# A nanobody against a Piscinibacter copper-binding protein

An arginine projects from a strand of this copper-binding protein from Piscinibacter, offering a positive charge in a site built largely from loops. Structures and binding effects here all come from computation, and none has been measured.

The target: MKRRLLLQSLGTAVAATAMSAGMAEPLPSDPLRGEIVKIDPERGTVELQHEPIPYLRLPGKRTVFRYHHPTVVLRVKAGDRVIFRADRFDGALVVTGPMIPLPR

The starting nanobody: QVQLQESGGGLVQAGGSLRLSCTYSGQGVIVYGVGWFRQAPGKERETVATINLFVGSTQYADAVKGRFTISRDNAKDTVYLEMNSLKPEDTAVYYCASESFDLRAGPSYNWGQGTQVTVSS

The predicted pose of the binder on its target:
């Protein structure tokens, strides 16, 4: 069973940490870590040096990802270490949510 | 913060269909993920279906694949869950939840109040 993160402050809910056995994923996937090498806003791409991502069949290397929304790169720049989420969509590697800069 | 309003729950006979709606709103936020979750009496809440609003990708729990469809209407800030071939074991409170990015405060997760779906045999 895959777990999901729930806000405990609302007094509702179940915090579910992911189990992997084919149950539905939490809304966000597990976060990935990387460093931004280059952002190309005109092409809608970001090049990341990242940890291995087995579910995308990517070794730890530099990979160019697409993004479909400008918010993805809104608070980040080249050289930043980031948390991000990515998936394969229509044969392309895509960053699927806003990237979050890691503290120094 | 994001507010979510579910609607469309009710009582339906087995084999029937329902469509749930989740309308989301909020100042200064971008909603980029929405999901439907359910909780039956005495059970843990579980993910039913999710949609990524940036790319349109979807995921489904195995128990609902082929019967349920999640979709979106970005012009109306609404996500839908079409539920077909309903079974008594689909009876639960269904919750909409969002993943959003506040331009000032960063990521957040928000839940709706839930809507009851009851499937009679």

Numbering is sequential along each chain, not by an antibody scheme. The arginine is target Arg85, which forms a salt bridge with Glu99 in the binder's CDR3. CDR1 lies on target Gly97 and Pro98, and CDR2 reaches target His69, Phe89 and Thr96. Every change is in the binder, and each mutant is made from and compared with the best design so far, the incumbent.

## Around target Pro98

Changing tyrosine 32 to tryptophan and phenylalanine 54 to glutamine is predicted to diminish binding. Binder Tyr32, in CDR1, covers target Gly97 and Pro98, while Phe54, in CDR2, lies against target His69, Val72 and Gly97. The mutant has no reliable placement, so its contacts cannot say which change is responsible.

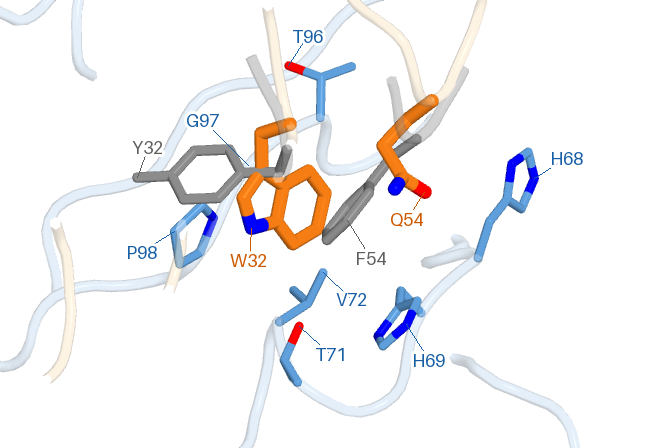
Tyrosine 32 to tryptophan and phenylalanine 54 to glutamine near target His69 and Pro98, with old side chains gray, new ones orange and target residues blue. Dashes in these pictures mark polar contacts in a single prediction; the text counts only contacts that most of the models share.

In CDR3, phenylalanine 101 to leucine with alanine 105 to threonine is predicted to boost binding, and both are carried forward. The leucine keeps the ring's contacts with target Arg75 and Pro98 but gives up Ile100; the threonine loses the alanine's faint touch on Arg75. The nanobody shifts, bringing its Ile30 and Phe54 onto target Thr71 and its Val55 off target His68. A smaller side chain at 101 may let the loops settle better, though neither change is tested alone.

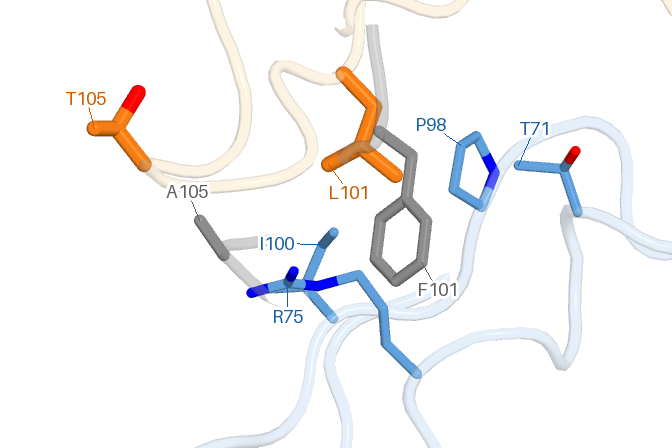
Phenylalanine 101 to leucine and alanine 105 to threonine, with target Arg75, Pro98 and Ile100.

## CDR1, CDR2 and their neighbors

Glycine 35 to tryptophan with threonine 50 to valine is computed to be strongly unfavorable. In the incumbent, the CDR1 glycine grazes target Leu27 and the CDR2 threonine rests against it. No dependable complex emerges, perhaps because an indole cannot fit where there was no side chain, or because the threonine hydroxyl matters.

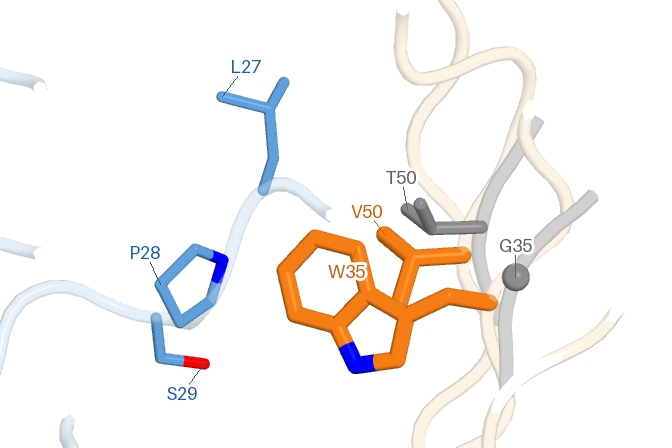
Glycine 35 to tryptophan and threonine 50 to valine beside target Leu27.

The mutant with tyrosine 32 to isoleucine and valine 55 to phenylalanine is expected to be a far weaker binder. It removes the ring over target Gly97 and Pro98 and enlarges a CDR2 residue already fitted against target Phe89 and Thr96. Lost coverage and crowding are both plausible, but its position on the target is uncertain.

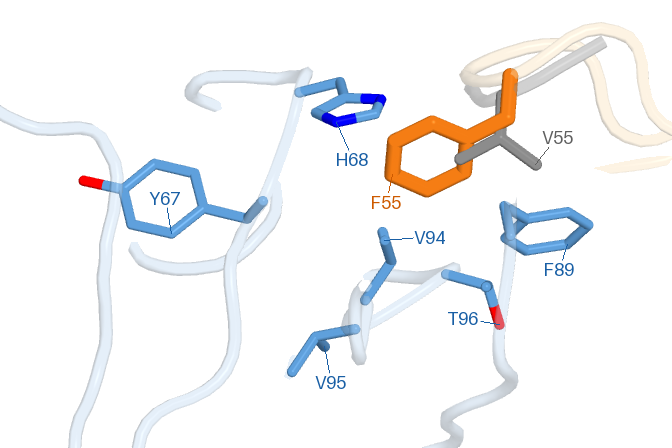
Valine 55 to phenylalanine, overlaid on the earlier pose near target Phe89 and Thr96.

Pairing valine 34 to isoleucine with phenylalanine 54 to glutamine is predicted to be severely damaging. Binder Val34 only brushes target Leu27, whereas binder Phe54 now spans target His69, Thr71, Val72, Gly97 and Pro98. A flexible amide probably replaces that broad nonpolar face poorly, although there is no trustworthy pose to inspect.

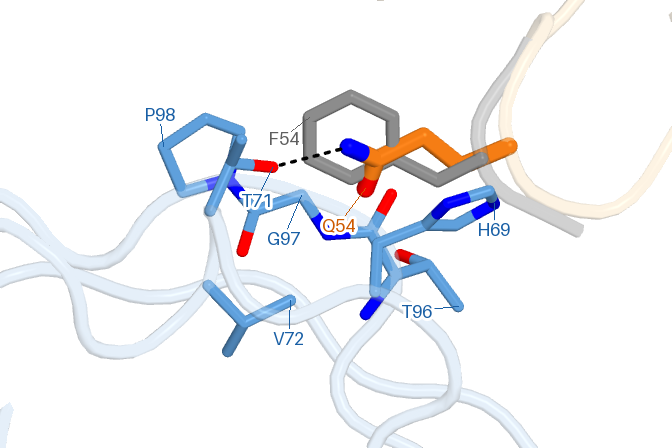
Phenylalanine 54 to glutamine among target His69, Val72 and Pro98.

Glycine 33 to phenylalanine with phenylalanine 54 to isoleucine is predicted to diminish binding sharply. The first adds bulk where CDR1 skims target Leu27; the second keeps position 54 hydrophobic but exchanges a flat ring for a branched chain. The mutant cannot be placed with confidence, and either change of shape could be why.

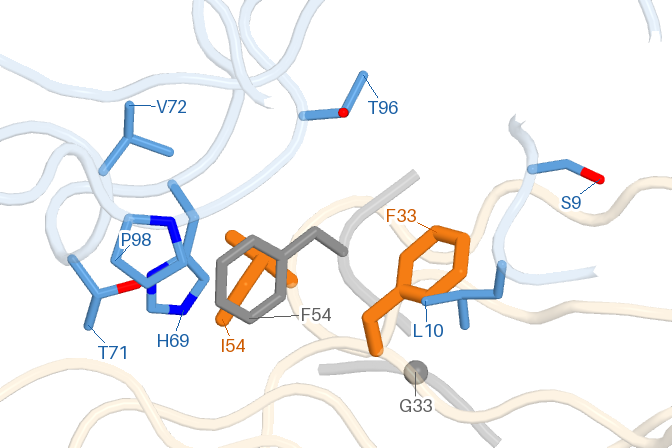
Glycine 33 to phenylalanine and phenylalanine 54 to isoleucine, with target Leu10, His69 and Val72.

Within CDR1, isoleucine 30 to asparagine and tyrosine 32 to valine are computed to be highly unfavorable. The original residues lie against target Thr71 and the Gly97 and Pro98 pair, respectively. The new contacts are unresolved, but valine seems too short to cover a proline as an aromatic ring does.

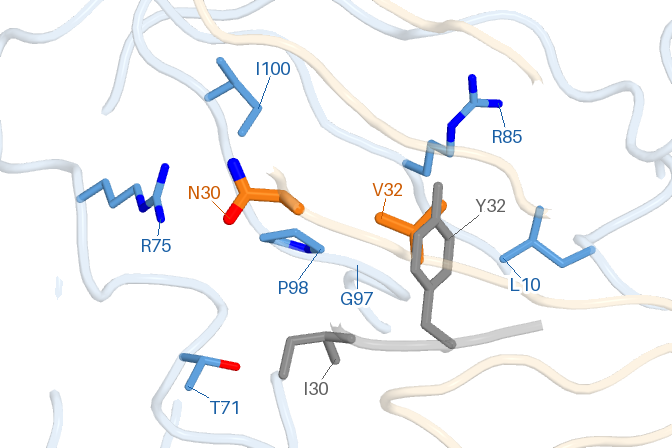
Isoleucine 30 to asparagine and tyrosine 32 to valine near target Thr71, Gly97 and Pro98.

Serine 57 to threonine with proline 107 to serine is expected to give a much weaker binder. The incumbent's Ser57, in CDR2, meets target Phe89, and its Pro107, in CDR3, meets target Ile100. No clear binding arrangement survives. Losing proline may loosen the loop, and threonine's extra methyl may crowd the target ring.

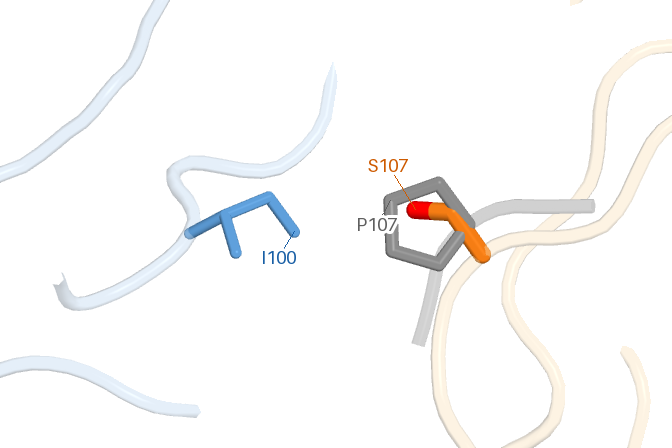
Proline 107 to serine, superimposed on the earlier pose beside target Ile100.

Changing glycine 35 to phenylalanine and phenylalanine 54 to tyrosine is predicted to be very damaging. Tyrosine adds only a hydroxyl at the patch around target Val72, while position 35 gains a whole ring near target Leu27. Without a credible pose, the subtler change can be neither blamed nor cleared.

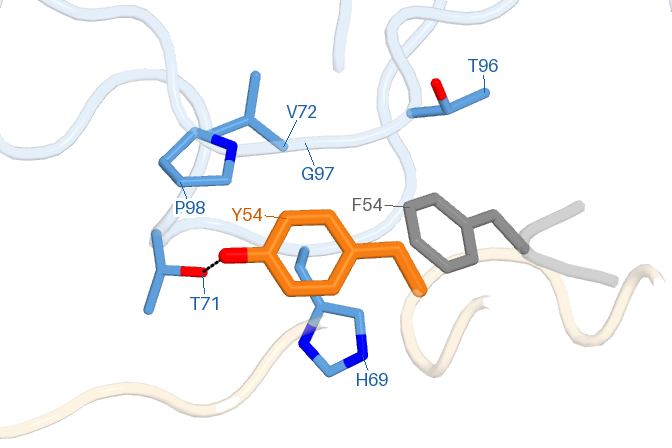
Phenylalanine 54 to tyrosine, with target His69, Thr71 and Val72.

Isoleucine 30 to glutamine with glycine 35 to phenylalanine is predicted to diminish binding greatly. The side chain on target Thr71 becomes polar, and the placement is again unreliable. Every mutant with a ring at binder position 35 has fared badly, suggesting little room near target Leu27, though each carries a second change.

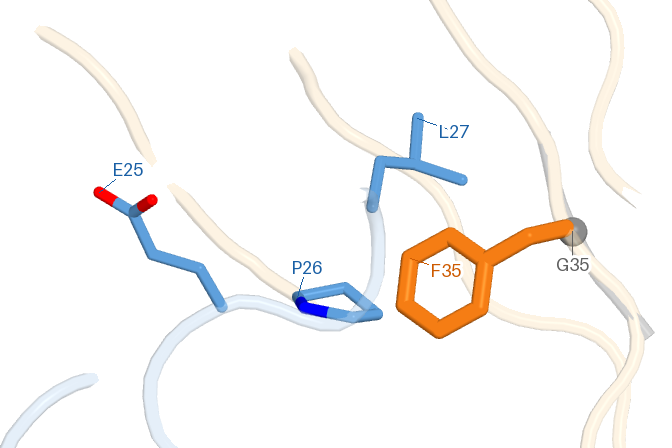
Glycine 35 to phenylalanine, laid onto the earlier pose near target Glu25, Pro26 and Leu27.

The combination of valine 34 to phenylalanine and leucine 103 to tryptophan is computed to be strongly unfavorable. Both original residues make only glancing contact, the valine with target Leu27 and the CDR3 leucine with target Leu74 and Arg75. Enlarging them yields no convincing complex, so a light contact need not mean space to fill.

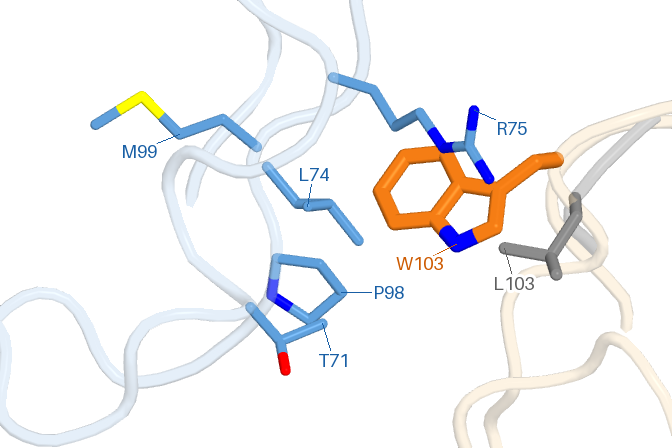
Leucine 103 to tryptophan near target Leu74 and Arg75.

## Target Arg85, Arg75 and the Leu27 loop

Isoleucine 30 to threonine with tyrosine 32 to tryptophan is predicted to be advantageous, and this mutant becomes the incumbent. Threonine stays on target Thr71, while the indole keeps target Gly97 and Pro98 and extends to Arg85, a good partner for an aromatic face. As the pose adjusts, binder Val55 regains target His68, binder Leu101 reaches target Thr71, and binder Leu103 settles on target Leu74. The earlier loss with this tryptophan now points toward the accompanying glutamine at 54, although the backgrounds differ.

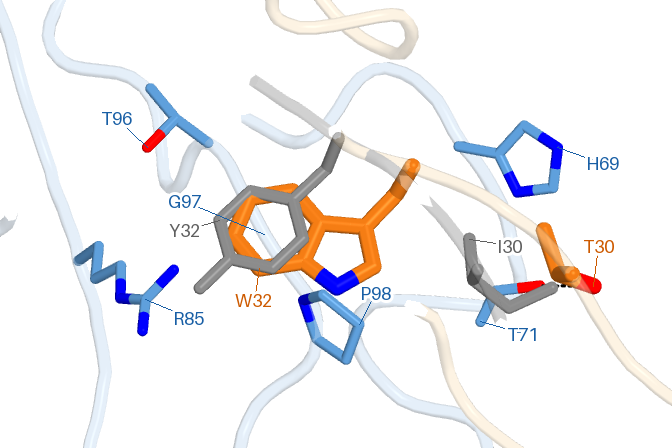
Isoleucine 30 to threonine and tyrosine 32 to tryptophan, with target Thr71, Arg85 and Pro98.

In CDR3, alanine 97 to valine plus glycine 106 to glutamine is expected to make a far weaker binder. The alanine has no persistent target contact and the glycine just grazes target Arg75. Contacts do not explain the result, and the mutant has no dependable pose.

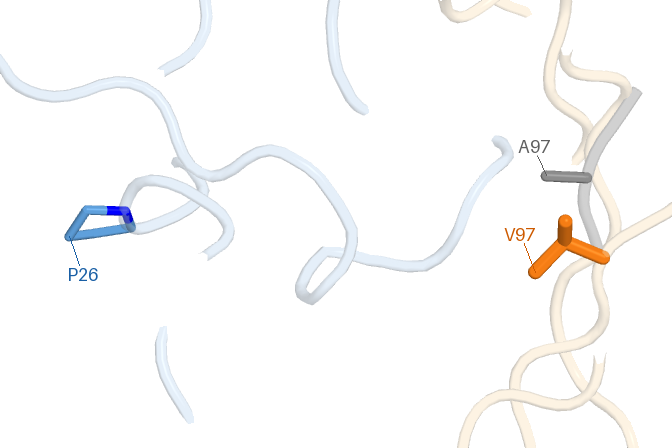
Alanine 97 to valine near target Pro26.

Changing tryptophan 32 to tyrosine and glycine 33 to asparagine is computed to be unfavorable. Tyrosine holds target Gly97 and Pro98 but loses Arg85. Binder Asn33 and Glu99 gain target Leu27, yet the shifted nanobody loses Phe54's contact with target Pro98, Val55's with target Thr96, and Leu103's backbone hydrogen bond to target Arg75. This fits a preference for the larger ring at 32, without isolating it.

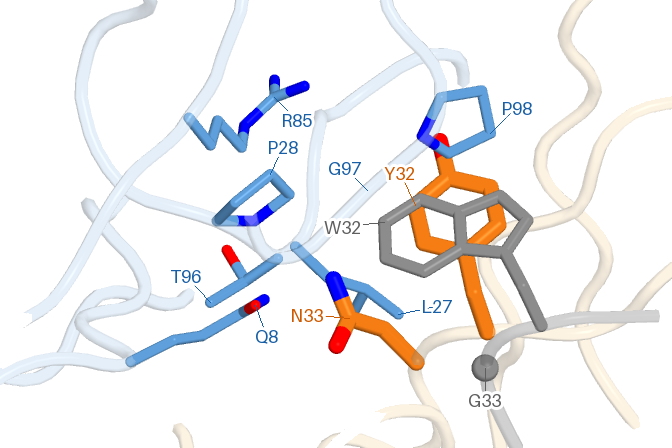
Tryptophan 32 to tyrosine and glycine 33 to asparagine, with target Leu27, Arg85 and Pro98.

Asparagine 52 to alanine with arginine 104 to tyrosine is predicted to be severely damaging. Binder Asn52, in CDR2, hydrogen-bonds to the backbone of target Thr96, which an alanine side chain cannot do. Binder Arg104 has a backbone hydrogen bond with target Arg75 that tyrosine might disturb by reshaping CDR3. The new geometry is too uncertain to separate these possibilities.

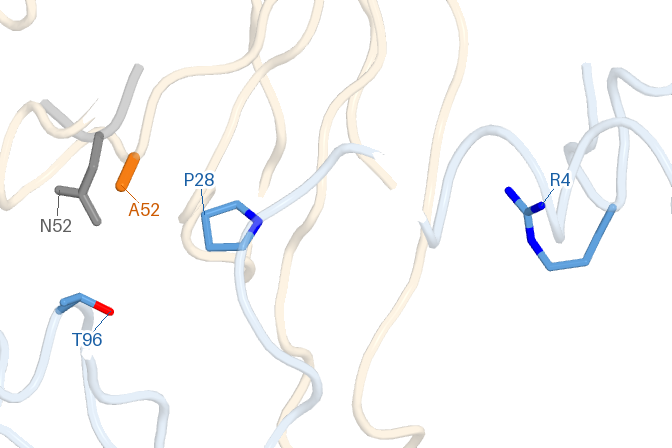
Asparagine 52 to alanine near target Pro28 and Thr96.

With glycine 33 to lysine and serine 108 to leucine, the nanobody is expected to be a stronger binder, and both changes stay. The pose shifts, and lysine lies against target Leu27, presumably through its methylene chain, where glycine had no lasting contact. Position 108, in CDR3, has no stable target contact before or after. Since asparagine at 33 also reached Leu27 in a losing mutant, that contact alone does not guarantee a gain.

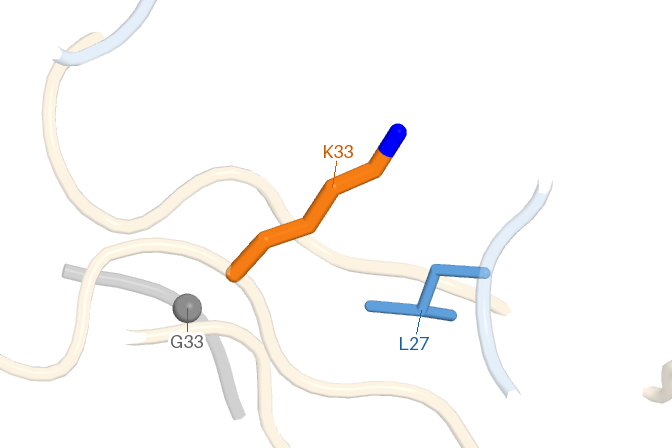
Glycine 33 to lysine beside target Leu27.

Glycine 106 to aspartate with tyrosine 109 to valine is predicted to diminish binding greatly. The CDR3 tyrosine rests on target Glu25 and Pro26; in the altered pose, valine meets target Leu10 instead. Aspartate finds no steady partner despite the glycine's proximity to target Arg75, and binder Glu99 loses its salt bridge with target Arg85. The ring may help hold CDR3 in register, or the loop may need glycine's flexibility.

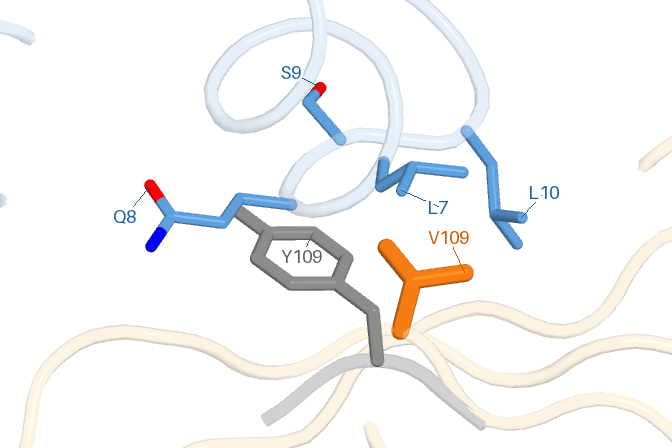
Tyrosine 109 to valine near target Leu7 and Leu10, with the old binder laid onto the new pose.

Tryptophan 32 to glutamine with arginine 104 to tryptophan is computed to be highly unfavorable. It removes the indole from target Arg85, Gly97 and Pro98 and introduces one beside the backbone hydrogen bond to target Arg75. No reliable pose results, as with the other nonaromatic replacements at 32.

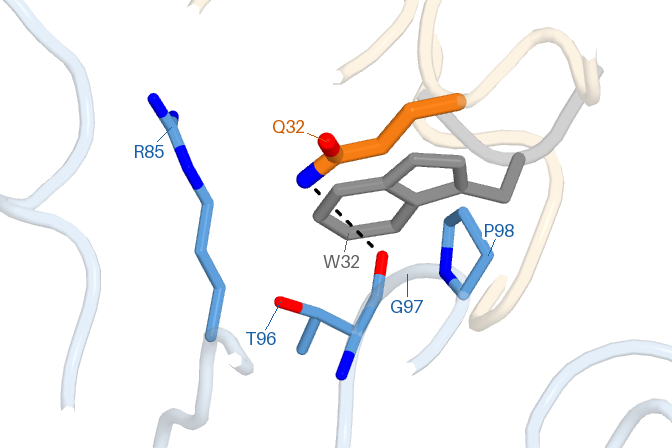
Tryptophan 32 to glutamine, with target Arg85, Gly97 and Pro98.

## The whole interface

The best design is the incumbent that gained lysine 33 and leucine 108: QVQLQESGGGLVQAGGSLRLSCTYSGQGVTVWKVGWFRQAPGKERETVATINLFVGSTQYADAVKGRFTISRDNAKDTVYLEMNSLKPEDTAVYYCASESLDLRTGPLYNWGQGTQVTVSS

It also carries Thr30, Trp32, Leu101 and Thr105. It is expected to be a much stronger binder than the starting nanobody, though its modelled interface is only moderately confident.

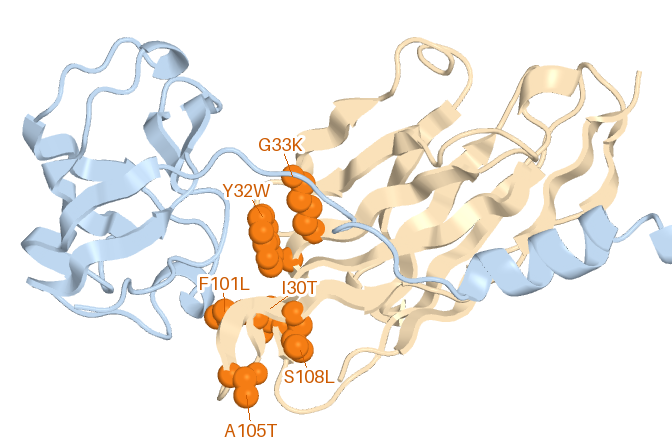
The final complex, with the target pale blue, the binder pale orange and side chains that differ from the start as orange spheres.

The predictions favor aromatic faces over target Gly97 and Pro98: binder Trp32, which also reaches target Arg85, and binder Phe54, which extends to the target's helical Thr71 and Val72. Binder Leu101 adds a compact hydrophobic contact alongside. The favored polar links run from binder Glu99 to target Arg85, binder Asn52 to the backbone of target Thr96, and binder Thr30 to target Thr71, with backbone hydrogen bonds joining binder Leu103 and Arg104 to target Arg75.

Around that core, the preferred design keeps its small Val55 and Ser57 against target Phe89, its Pro107 on target Ile100, and its Lys33, Phe37, Tyr109 and Trp111 along the target loop from Glu25 to Leu27. Because all changes came in pairs, the cautions are inferences: the predictions disfavor nonaromatic residues at binder position 32, replacing the phenylalanine at 54, rings at 34, 35, 55, 103 or 104, side chains at 106, and trimming 52 or 109.